User: Which surface of the target does this minibinder cover? The target is an ATP-binding protein from Thermomonosporaceae, and the binder has 70 residues.

Target: MYRATSKSLQVNLRTPTVRADSANRGRPSMNDLDLVTPAPGIPEVRLTLLAVPSTVVLARELVRYALTNWGFDREVINDSTLVMSEIVTNAVTAARGRQIRLRCALYEGTPLLECWDPSPELPTPSPRSLTAENGRGLAIVSAYAKQTGTRPSATGEGKIVWAQMPT

Starting binder: MTEEDKEQIDKAIDDLKDVRISIHGSLSEVSLRFVKALKYYLEESLEFDKANGKSSKDLYKFFKKGLLGQ

The predicted pose of the binder on its target:
């Protein structure tokens, strides 16, 4: 039995500027992962950003901010910012000038790092390709993450690259 | 960078501050790092959007939508 986290807090980095919980609300665009869905006991932060080079720096600072507030030690924070930096660098490269979505969540007591981008190209090495950019980033992620993977988004557009960090 | 651009970036940063929720006491040190990174991101995003022919009002609308999740 794992120790339950001693801090089951929800972190929300955005204001609900629309009273979407009222009756007669139109169907708001659910471009966020469900703005009004409670995440009891699962702290998380999310941002939707333009894919430009400085997005990588902002993503690192998002992870540092979130994990600091969740009480992780320096080594976990540093490793997680490195992993997120590689994930987001790959997303910015694949989706430059388009929107990407970042998520940092405390899942089962450890950081879960996710990045959605609209590119349908999976970050797996081609057997016939010698392109090394994704391979280096994936190698770093695999070295520091407990587990990592890629999944299609719920809408089927684009992909989500994720990493679960160890504690 | 024009004065209008500065006003748009300042508005985006101010809007983000309204949505912050702190779990712990002092936010100033962590907020400064995050705000600095956010400012660099907004400046680069604005220059990117201007290079693609977008207007100042379109740029503000995009930043608010992108930072607040719509």
């Amino acid at each position: 039995m794992y120790r339950a986290t001693s801090k089951s807090l929800q972190v929300n980095l955005r204001t609900p500027t629309v009273r979407a919980d009222s009756a007669n609300r139109g169907r708001p665009s659910m471009n966020d992962l469900d703005l009004v869905t409670p995440a009891p006991g699962i702290p998380e932060v999310r941002l939707t950003l333009l894919a430009v080079p400085s997005t990588v720096v902002l993503a690192r600072e998002l992870v540092r901010y979130a994990l600091t507030n969740w009480g992780f030690d320096r080594e976990v924070i540093n490793d997680s910012t490195l992993v997120m930096s590689e994930i987001v660098t790959n997303a910015v490269t694949a989706a430059r000038g388009r929107q990407i979505r970042l998520r940092c969540a405390l899942y089962e007591g450890t950081p879960l790092l996710e990045c959605w981008d609209p590119s349908p190209e999976l970050p797996t090495p081609s057997p016939r390709s010698l392109t090394a950019e994704n391979g280096r980033g994936l190698a770093i992620v695999s070295a520091y993450a407990k587990q990592t993977g890629t999944r299609p988004s719920a809408t089927g557009e684009g992909k989500i690259v994720w990493a679960q960090m160890p504690t | 960078m024009t004065e209008e651009d500065k006003e748009q970036i300042d508005k985006a940063i101010d809007d983000l501050k309204d949505v912050r929720i702190s779990i712990h006491g002092s936010l100033s040190e962590v907020s400064l790092r995050f705000v600095k990174a956010l400012k660099y991101y907004l400046e680069e995003s604005l220059e990117f959007d201007k290079a693609n022919g977008k207007s100042s009002k379109d740029l503000y609308k995009f930043f608010k939508k992108g930072l607040l999740g719509q």

Model: The binder lays its second helix along the target helix bearing L58, E61, L62 and Y65, and reaches the neighbouring strand at L49 and L50. Much of this surface is hydrophobic. All structures and outcomes here are computed predictions, not measurements. Each round compares a swap with the reference, the best design so far.

User: Binder E44 touches target V52 and P53 and hydrogen-bonds to the backbone and side chain of S54. Is E44D affinity-enhancing, affinity-reducing or neutral?

Model: Neutral, by prediction, so E44 stays. Aspartate loses target P53 but keeps the hydrogen bonds to S54, which may be why the shorter acid suffices.

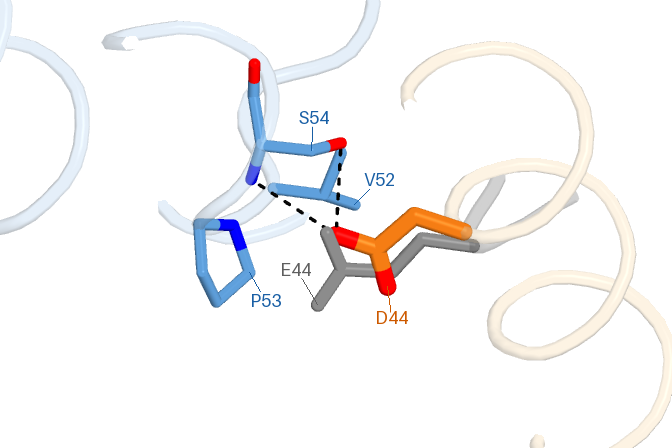
E44D beside target V52, P53 and S54, with the old side chain gray, the new one orange and target residues blue. In every panel, a dashed line is a polar contact in that particular model; the text goes by what most predictions agree on, which may be fewer bonds.

User: Binder D49 only grazes target L50. Assume D49V is introduced. Is binding predicted to drop?

Model: No, it's predicted to rise, and D49V joins the reference. Valine also just grazes target L50, and the shifted pose takes binder F48 off that residue, so the contacts don't explain the gain.

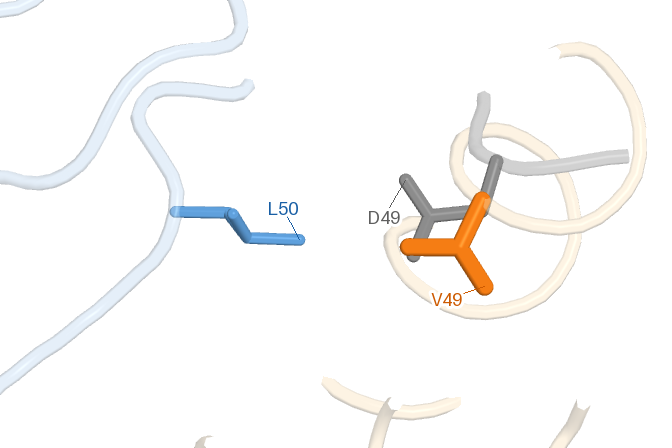
D49V beside target L50.

User: Binder V30 rests on target R64 and Y65. In what direction, if any, would V30A move binding?

Model: Downward, in the prediction, so V30 stays. Alanine touches target Y65 and T68 but loses R64. A methyl group probably fills the space against the target helix less well than branched valine.

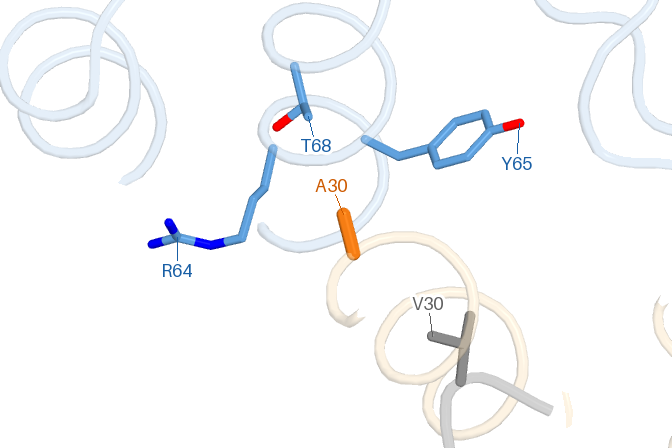
V30A with target R64, Y65 and T68, the old binder overlaid on the new pose.

User: Binder A37 sits against target L58 and E61. How would you classify A37E?

Model: As strongly affinity-reducing in the model, so A37 stays. Glutamate touches target V57, L58 and E61, while the binder shifts and its Y41 loses target T55. The likely trouble is a larger, charged group pushed against a leucine and another acid.

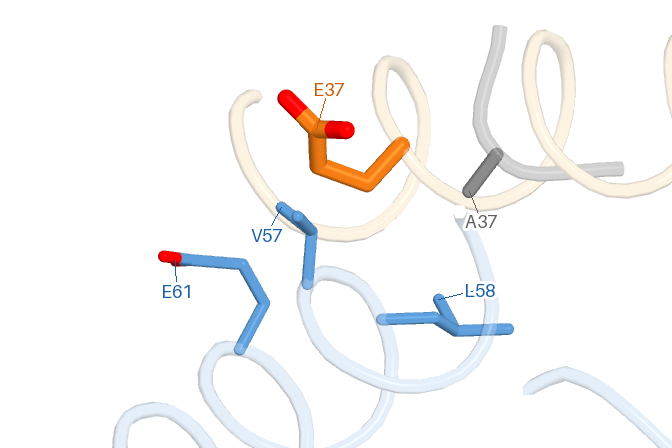
A37E with target V57, L58 and E61, the old binder overlaid on the new pose.

User: Binder I23, in the first helix, has no stable target contact in this reference. With I23M, is binding predicted to drop?

Model: No, it's predicted to stay level, and I23 is kept. Methionine finds no lasting partner either, which fits the unchanged result.

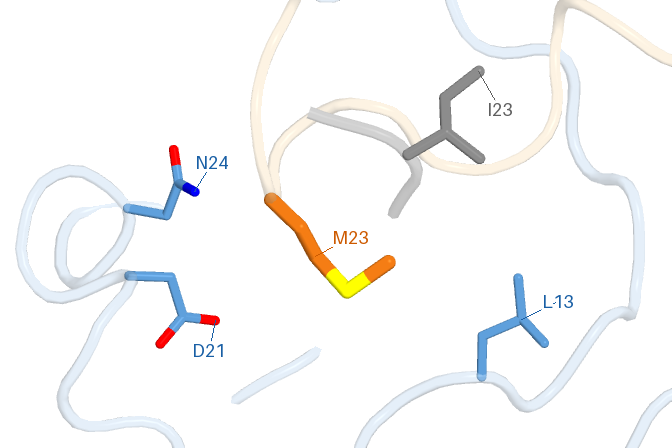
I23M in overlay, with target L13, D21 and N24.

User: Binder R33 forms a salt bridge with target E61 and lies against the like-charged R64. Which way, if any, would R33N move binding?

Model: Downward, by prediction, so R33 stays. Asparagine only brushes target E61. Being short and uncharged, it gives up the salt bridge and the packing, which apparently outweighs any relief from repulsion by target R64.

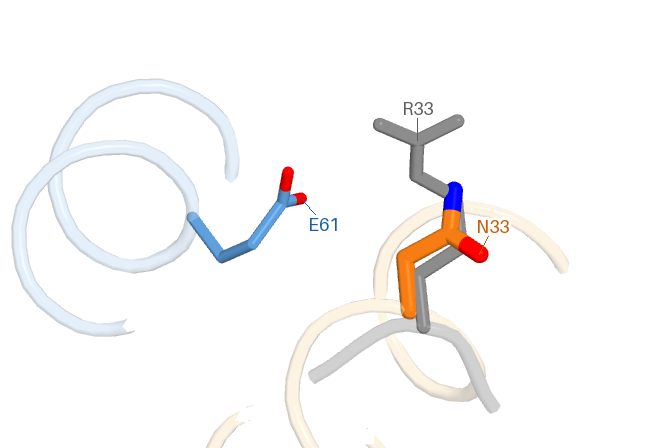
R33N in overlay, with target E61.

User: Binder F34 nestles against target L58, E61 and L62. Does F34N enhance affinity, reduce it or leave it alone?

Model: It sharply reduces predicted affinity, and F34 stays. Asparagine merely skims target E61 and Y65. Further along the helix, binder L38 loses target L58 and binder Y41 loses target T55. A small amide probably cannot cover this leucine patch, leaving the whole helix less well seated.

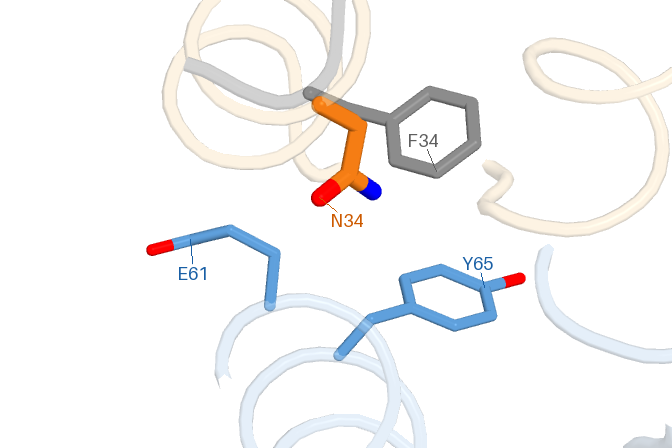
F34N in overlay, with target E61 and Y65.

User: Binder L38 touches target L58. Suppose it becomes L38F. Is binding expected to fall?

Model: Yes, it's expected to fall, so L38 stays. Phenylalanine keeps target L58 and adds L9 and V11, while binder V19, R20 and L42 also meet target L9. The bulkier ring may force a less favorable fit, though the contacts don't show why. Touching more of the target does not guarantee a better design.

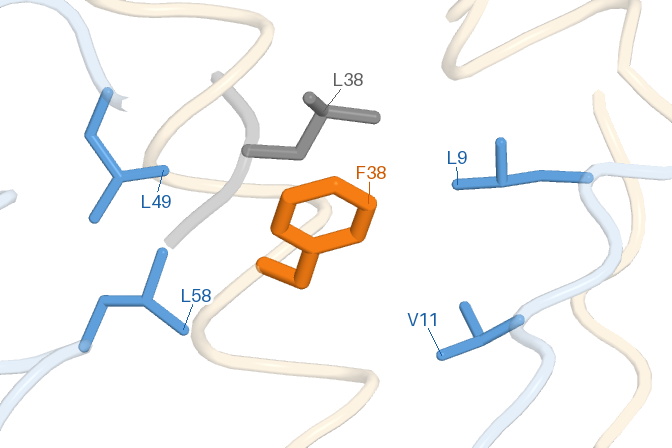
L38F in overlay, with target L9, V11, L49 and L58.

User: Binder R20, in the first helix, holds no consistent contact with the target. Where would R20M take binding?

Model: Upward, in the prediction, and R20M joins D49V in the reference. Methionine settles against target Y65. Its nonpolar side chain plausibly suits the aromatic ring and gives the first helix a hold that arginine does not supply.

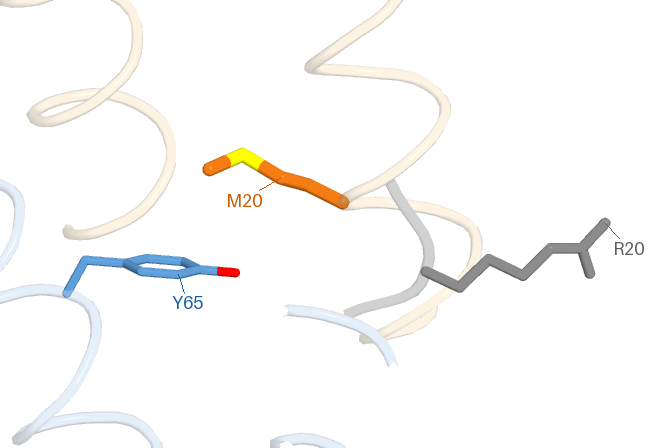
R20M in overlay, with target Y65.

User: Binder M20 now lies on target Y65. Classify M20H as enhancing, reducing or neutral.

Model: Affinity-reducing, as modelled, so M20 stays. Histidine still touches target Y65 and adds a hydrogen bond to it, but binder H24 loses its packing on that tyrosine. The new bond apparently does not repay the loss of nonpolar cover.

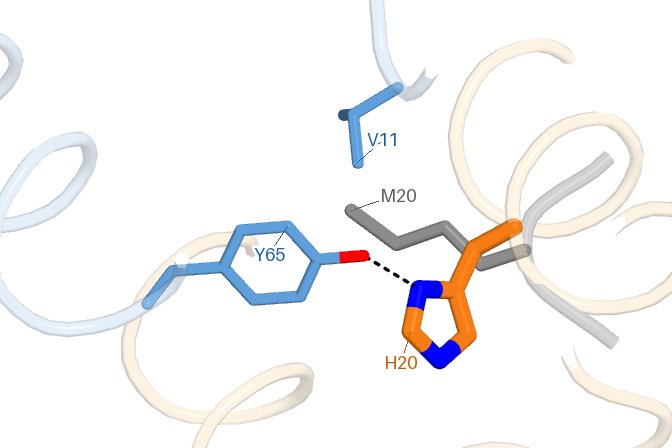
M20H in overlay, with target V11 and Y65.

User: Binder G66, in the third helix, scarcely reaches target R46. Assuming G66M, is binding predicted to drop?

Model: No, it's predicted to hold steady, and G66 is kept. Methionine reaches target L49 on the strand, but that added hydrophobic contact seems to bring no net benefit.

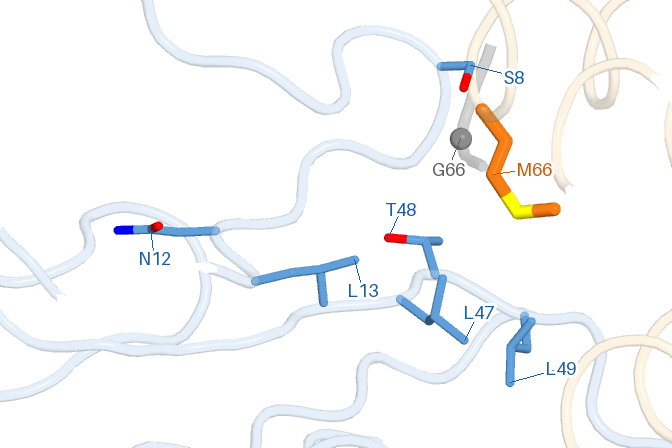
G66M with target S8, N12, L13, L47, T48 and L49.

User: Binder F62, also in the third helix, lies across target T48, L49 and Q99. In what direction would F62K move binding?

Model: In neither; predicted binding stays put, and F62 remains. Lysine retains only a faint touch on target Q99, which suggests that the ring's contacts contribute little overall.

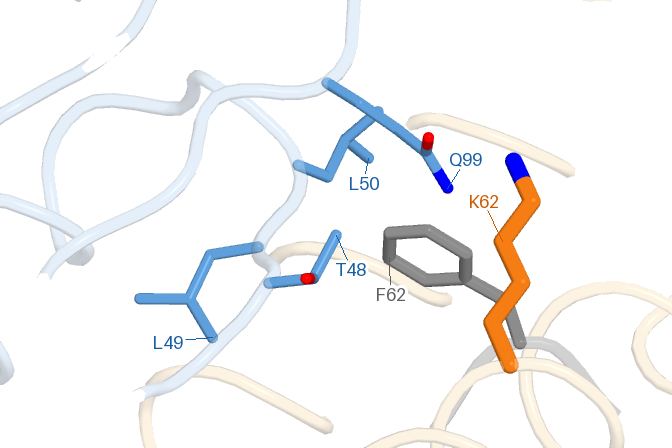
F62K with target T48, L49, L50 and Q99.

User: Starting from those same contacts of binder F62, how would you classify F62W?

Model: As neutral for predicted affinity, so F62 again remains. Tryptophan keeps the contacts and adds target L50. With both a larger ring and a charged chain tolerated, this position appears permissive.

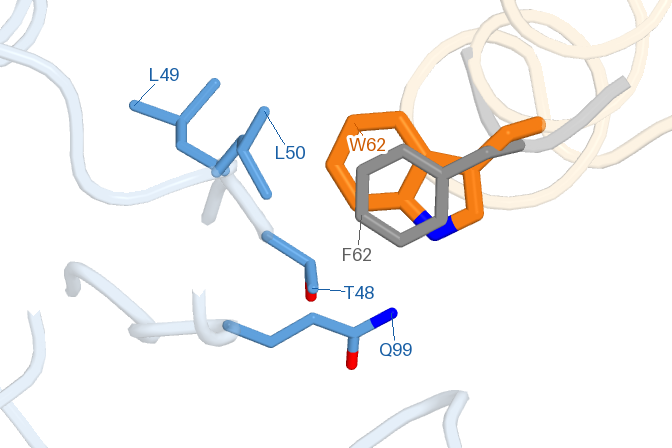
F62W in overlay, with target T48, L49, L50 and Q99.

User: Binder L67, near the end of the chain, leans on target L47. If L67P is introduced, is binding expected to weaken?

Model: No, it's expected to stay level, and L67 is kept. Proline has no stable target contact, and the binder adopts a different pose. Proline usually disrupts helices, which may matter less near a terminus, but the changed pose makes this a weak guide to the original interface.

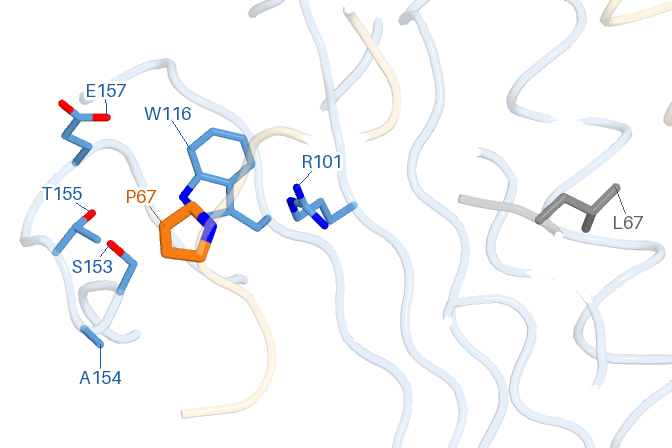
L67P in overlay, with target R101, W116, S153, A154, T155 and E157.

User: Back to binder M20, against target Y65. Which way, if any, would M20L move binding?

Model: Upward, by prediction, so the reference now carries L20 and V49. Leucine stays on target Y65, and as the pose adjusts, binder L67 gains target L49 while binder Y40 eases off target S54. Leucine is nonpolar like methionine but less flexible, so it may present a firmer surface to the ring.

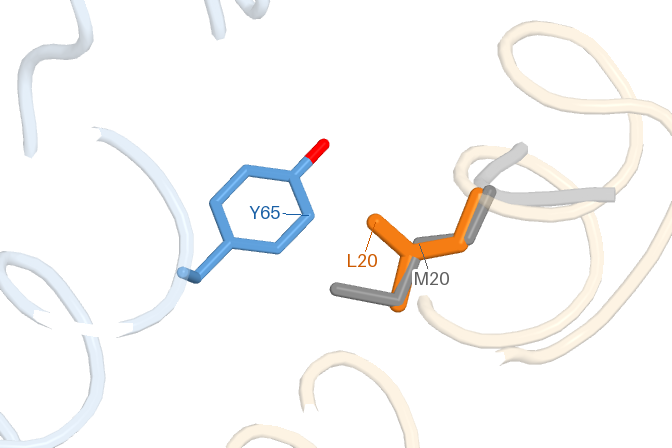
M20L in overlay, with target Y65.

User: In this reference, binder I23 lightly brushes target L9 and V11. Is I23V enhancing, reducing or neutral?

Model: Affinity-reducing in the model, so I23 stays. Valine has no lasting target contact. Binder Y40 and F48 gain contacts, but the third helix loosens: binder F62 loses target L50, binder L67 loses target L49, and binder G66 loses its backbone hydrogen bond to target T48. Since methionine is tolerated in an earlier reference, side-chain size here may help set the pose.

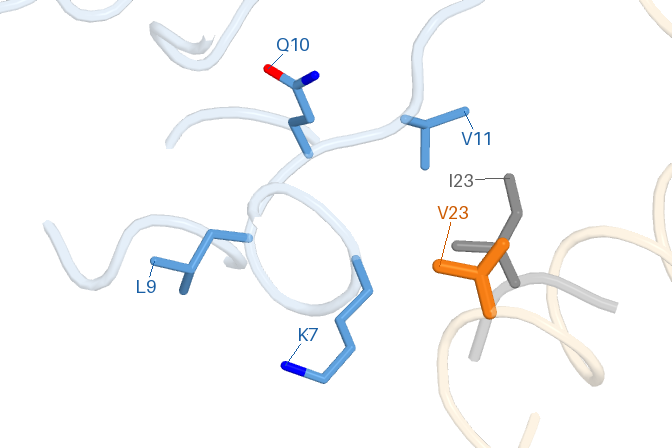
I23V with target K7, L9, Q10 and V11.

User: Binder Y40 makes only glancing contact with target S54. Given Y40Q, is binding predicted to drop?

Model: No, it's predicted to stay about the same, and Y40 is kept. Glutamine just skims target S54 and V57, so this looks like an edge position with no need for a ring.

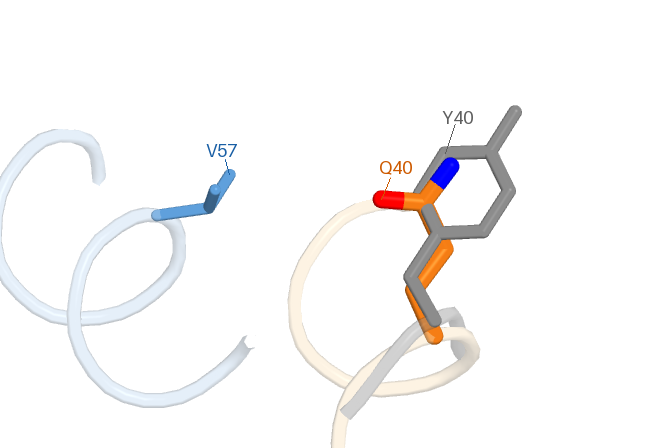
Y40Q beside target V57.

User: Binder F34 now contacts target L47, L58, E61 and L62. In what direction, if any, would F34M move binding?

Model: No direction; predicted binding is about unchanged, and F34 stays. Methionine lies against target L62 and Y65, and binder L67 loses target L49. Set beside the asparagine result, this suggests that the position needs hydrophobic bulk, which need not be aromatic.

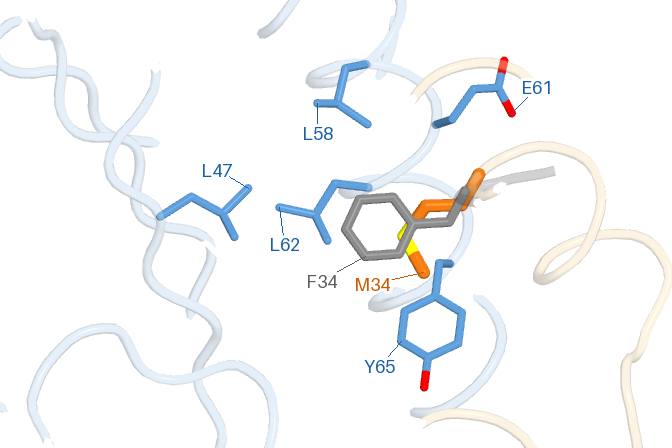
F34M with target L47, L58, E61, L62 and Y65.

User: Binder H24, in the first helix, rests on target Y65 and hydrogen-bonds to it. How would you classify H24N?

Model: Neutral, by prediction, so H24 stays. Asparagine preserves both interactions and adds a hydrogen bond to target N69, while binder L67 loses target L49. Either polar side chain seems able to partner the tyrosine.

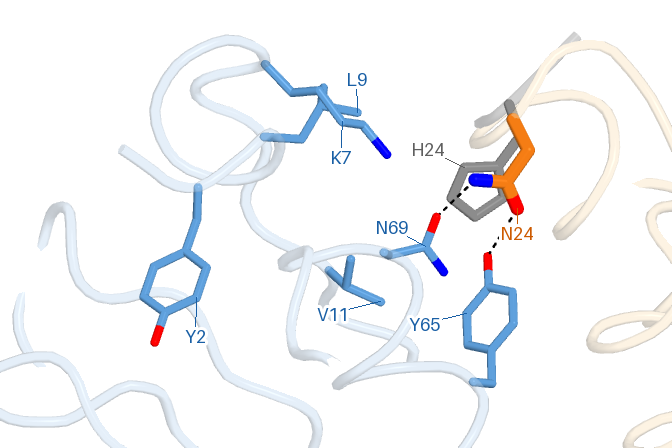
H24N with target Y2, K7, L9, V11, Y65 and N69.

User: Which design is best overall?

Model: The reference established by M20L. It differs from the start by R20L and D49V, and is predicted to bind far better, with a confidently modelled interface.

Its sequence: MTEEDKEQIDKAIDDLKDVLISIHGSLSEVSLRFVKALKYYLEESLEFVKANGKSSKDLYKFFKKGLLGQ

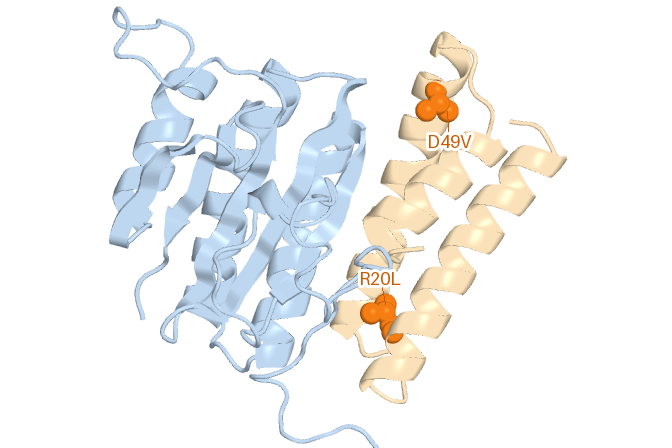
The whole final complex, with the target pale blue, the binder pale orange and side chains that differ from the start as orange spheres.

User: What does this target want from a binder?

Model: The predictions favor a closely fitted hydrophobic face on the binder's second helix. That means a large nonpolar residue, phenylalanine or methionine, at position 34 by target L62, with alanine at 37 and leucine at 38 against target L58. Valine is favored at 30 near target Y65, and arginine at 33 pairs with target E61. Binder Y41 spans the target's helix and strand and hydrogen-bonds to the L50 backbone, though no swap tests its importance. Either acid at binder position 44 can hydrogen-bond to target S54.

On the binder's first helix, the predictions favor a nonpolar residue at 20, preferably leucine, against target Y65, alongside histidine or asparagine at 24. Valine is preferred to aspartate at binder position 49, for no evident contact reason. Binder positions 40, 62 and 66 tolerate the swaps tried, as does 67, albeit in another pose.

Above all, the predictions argue against a small polar residue at binder position 34 and glutamate at 37. They also disfavor shrinking V30 or I23, giving up the R33 salt bridge, enlarging L38 to phenylalanine, and placing arginine or histidine at 20.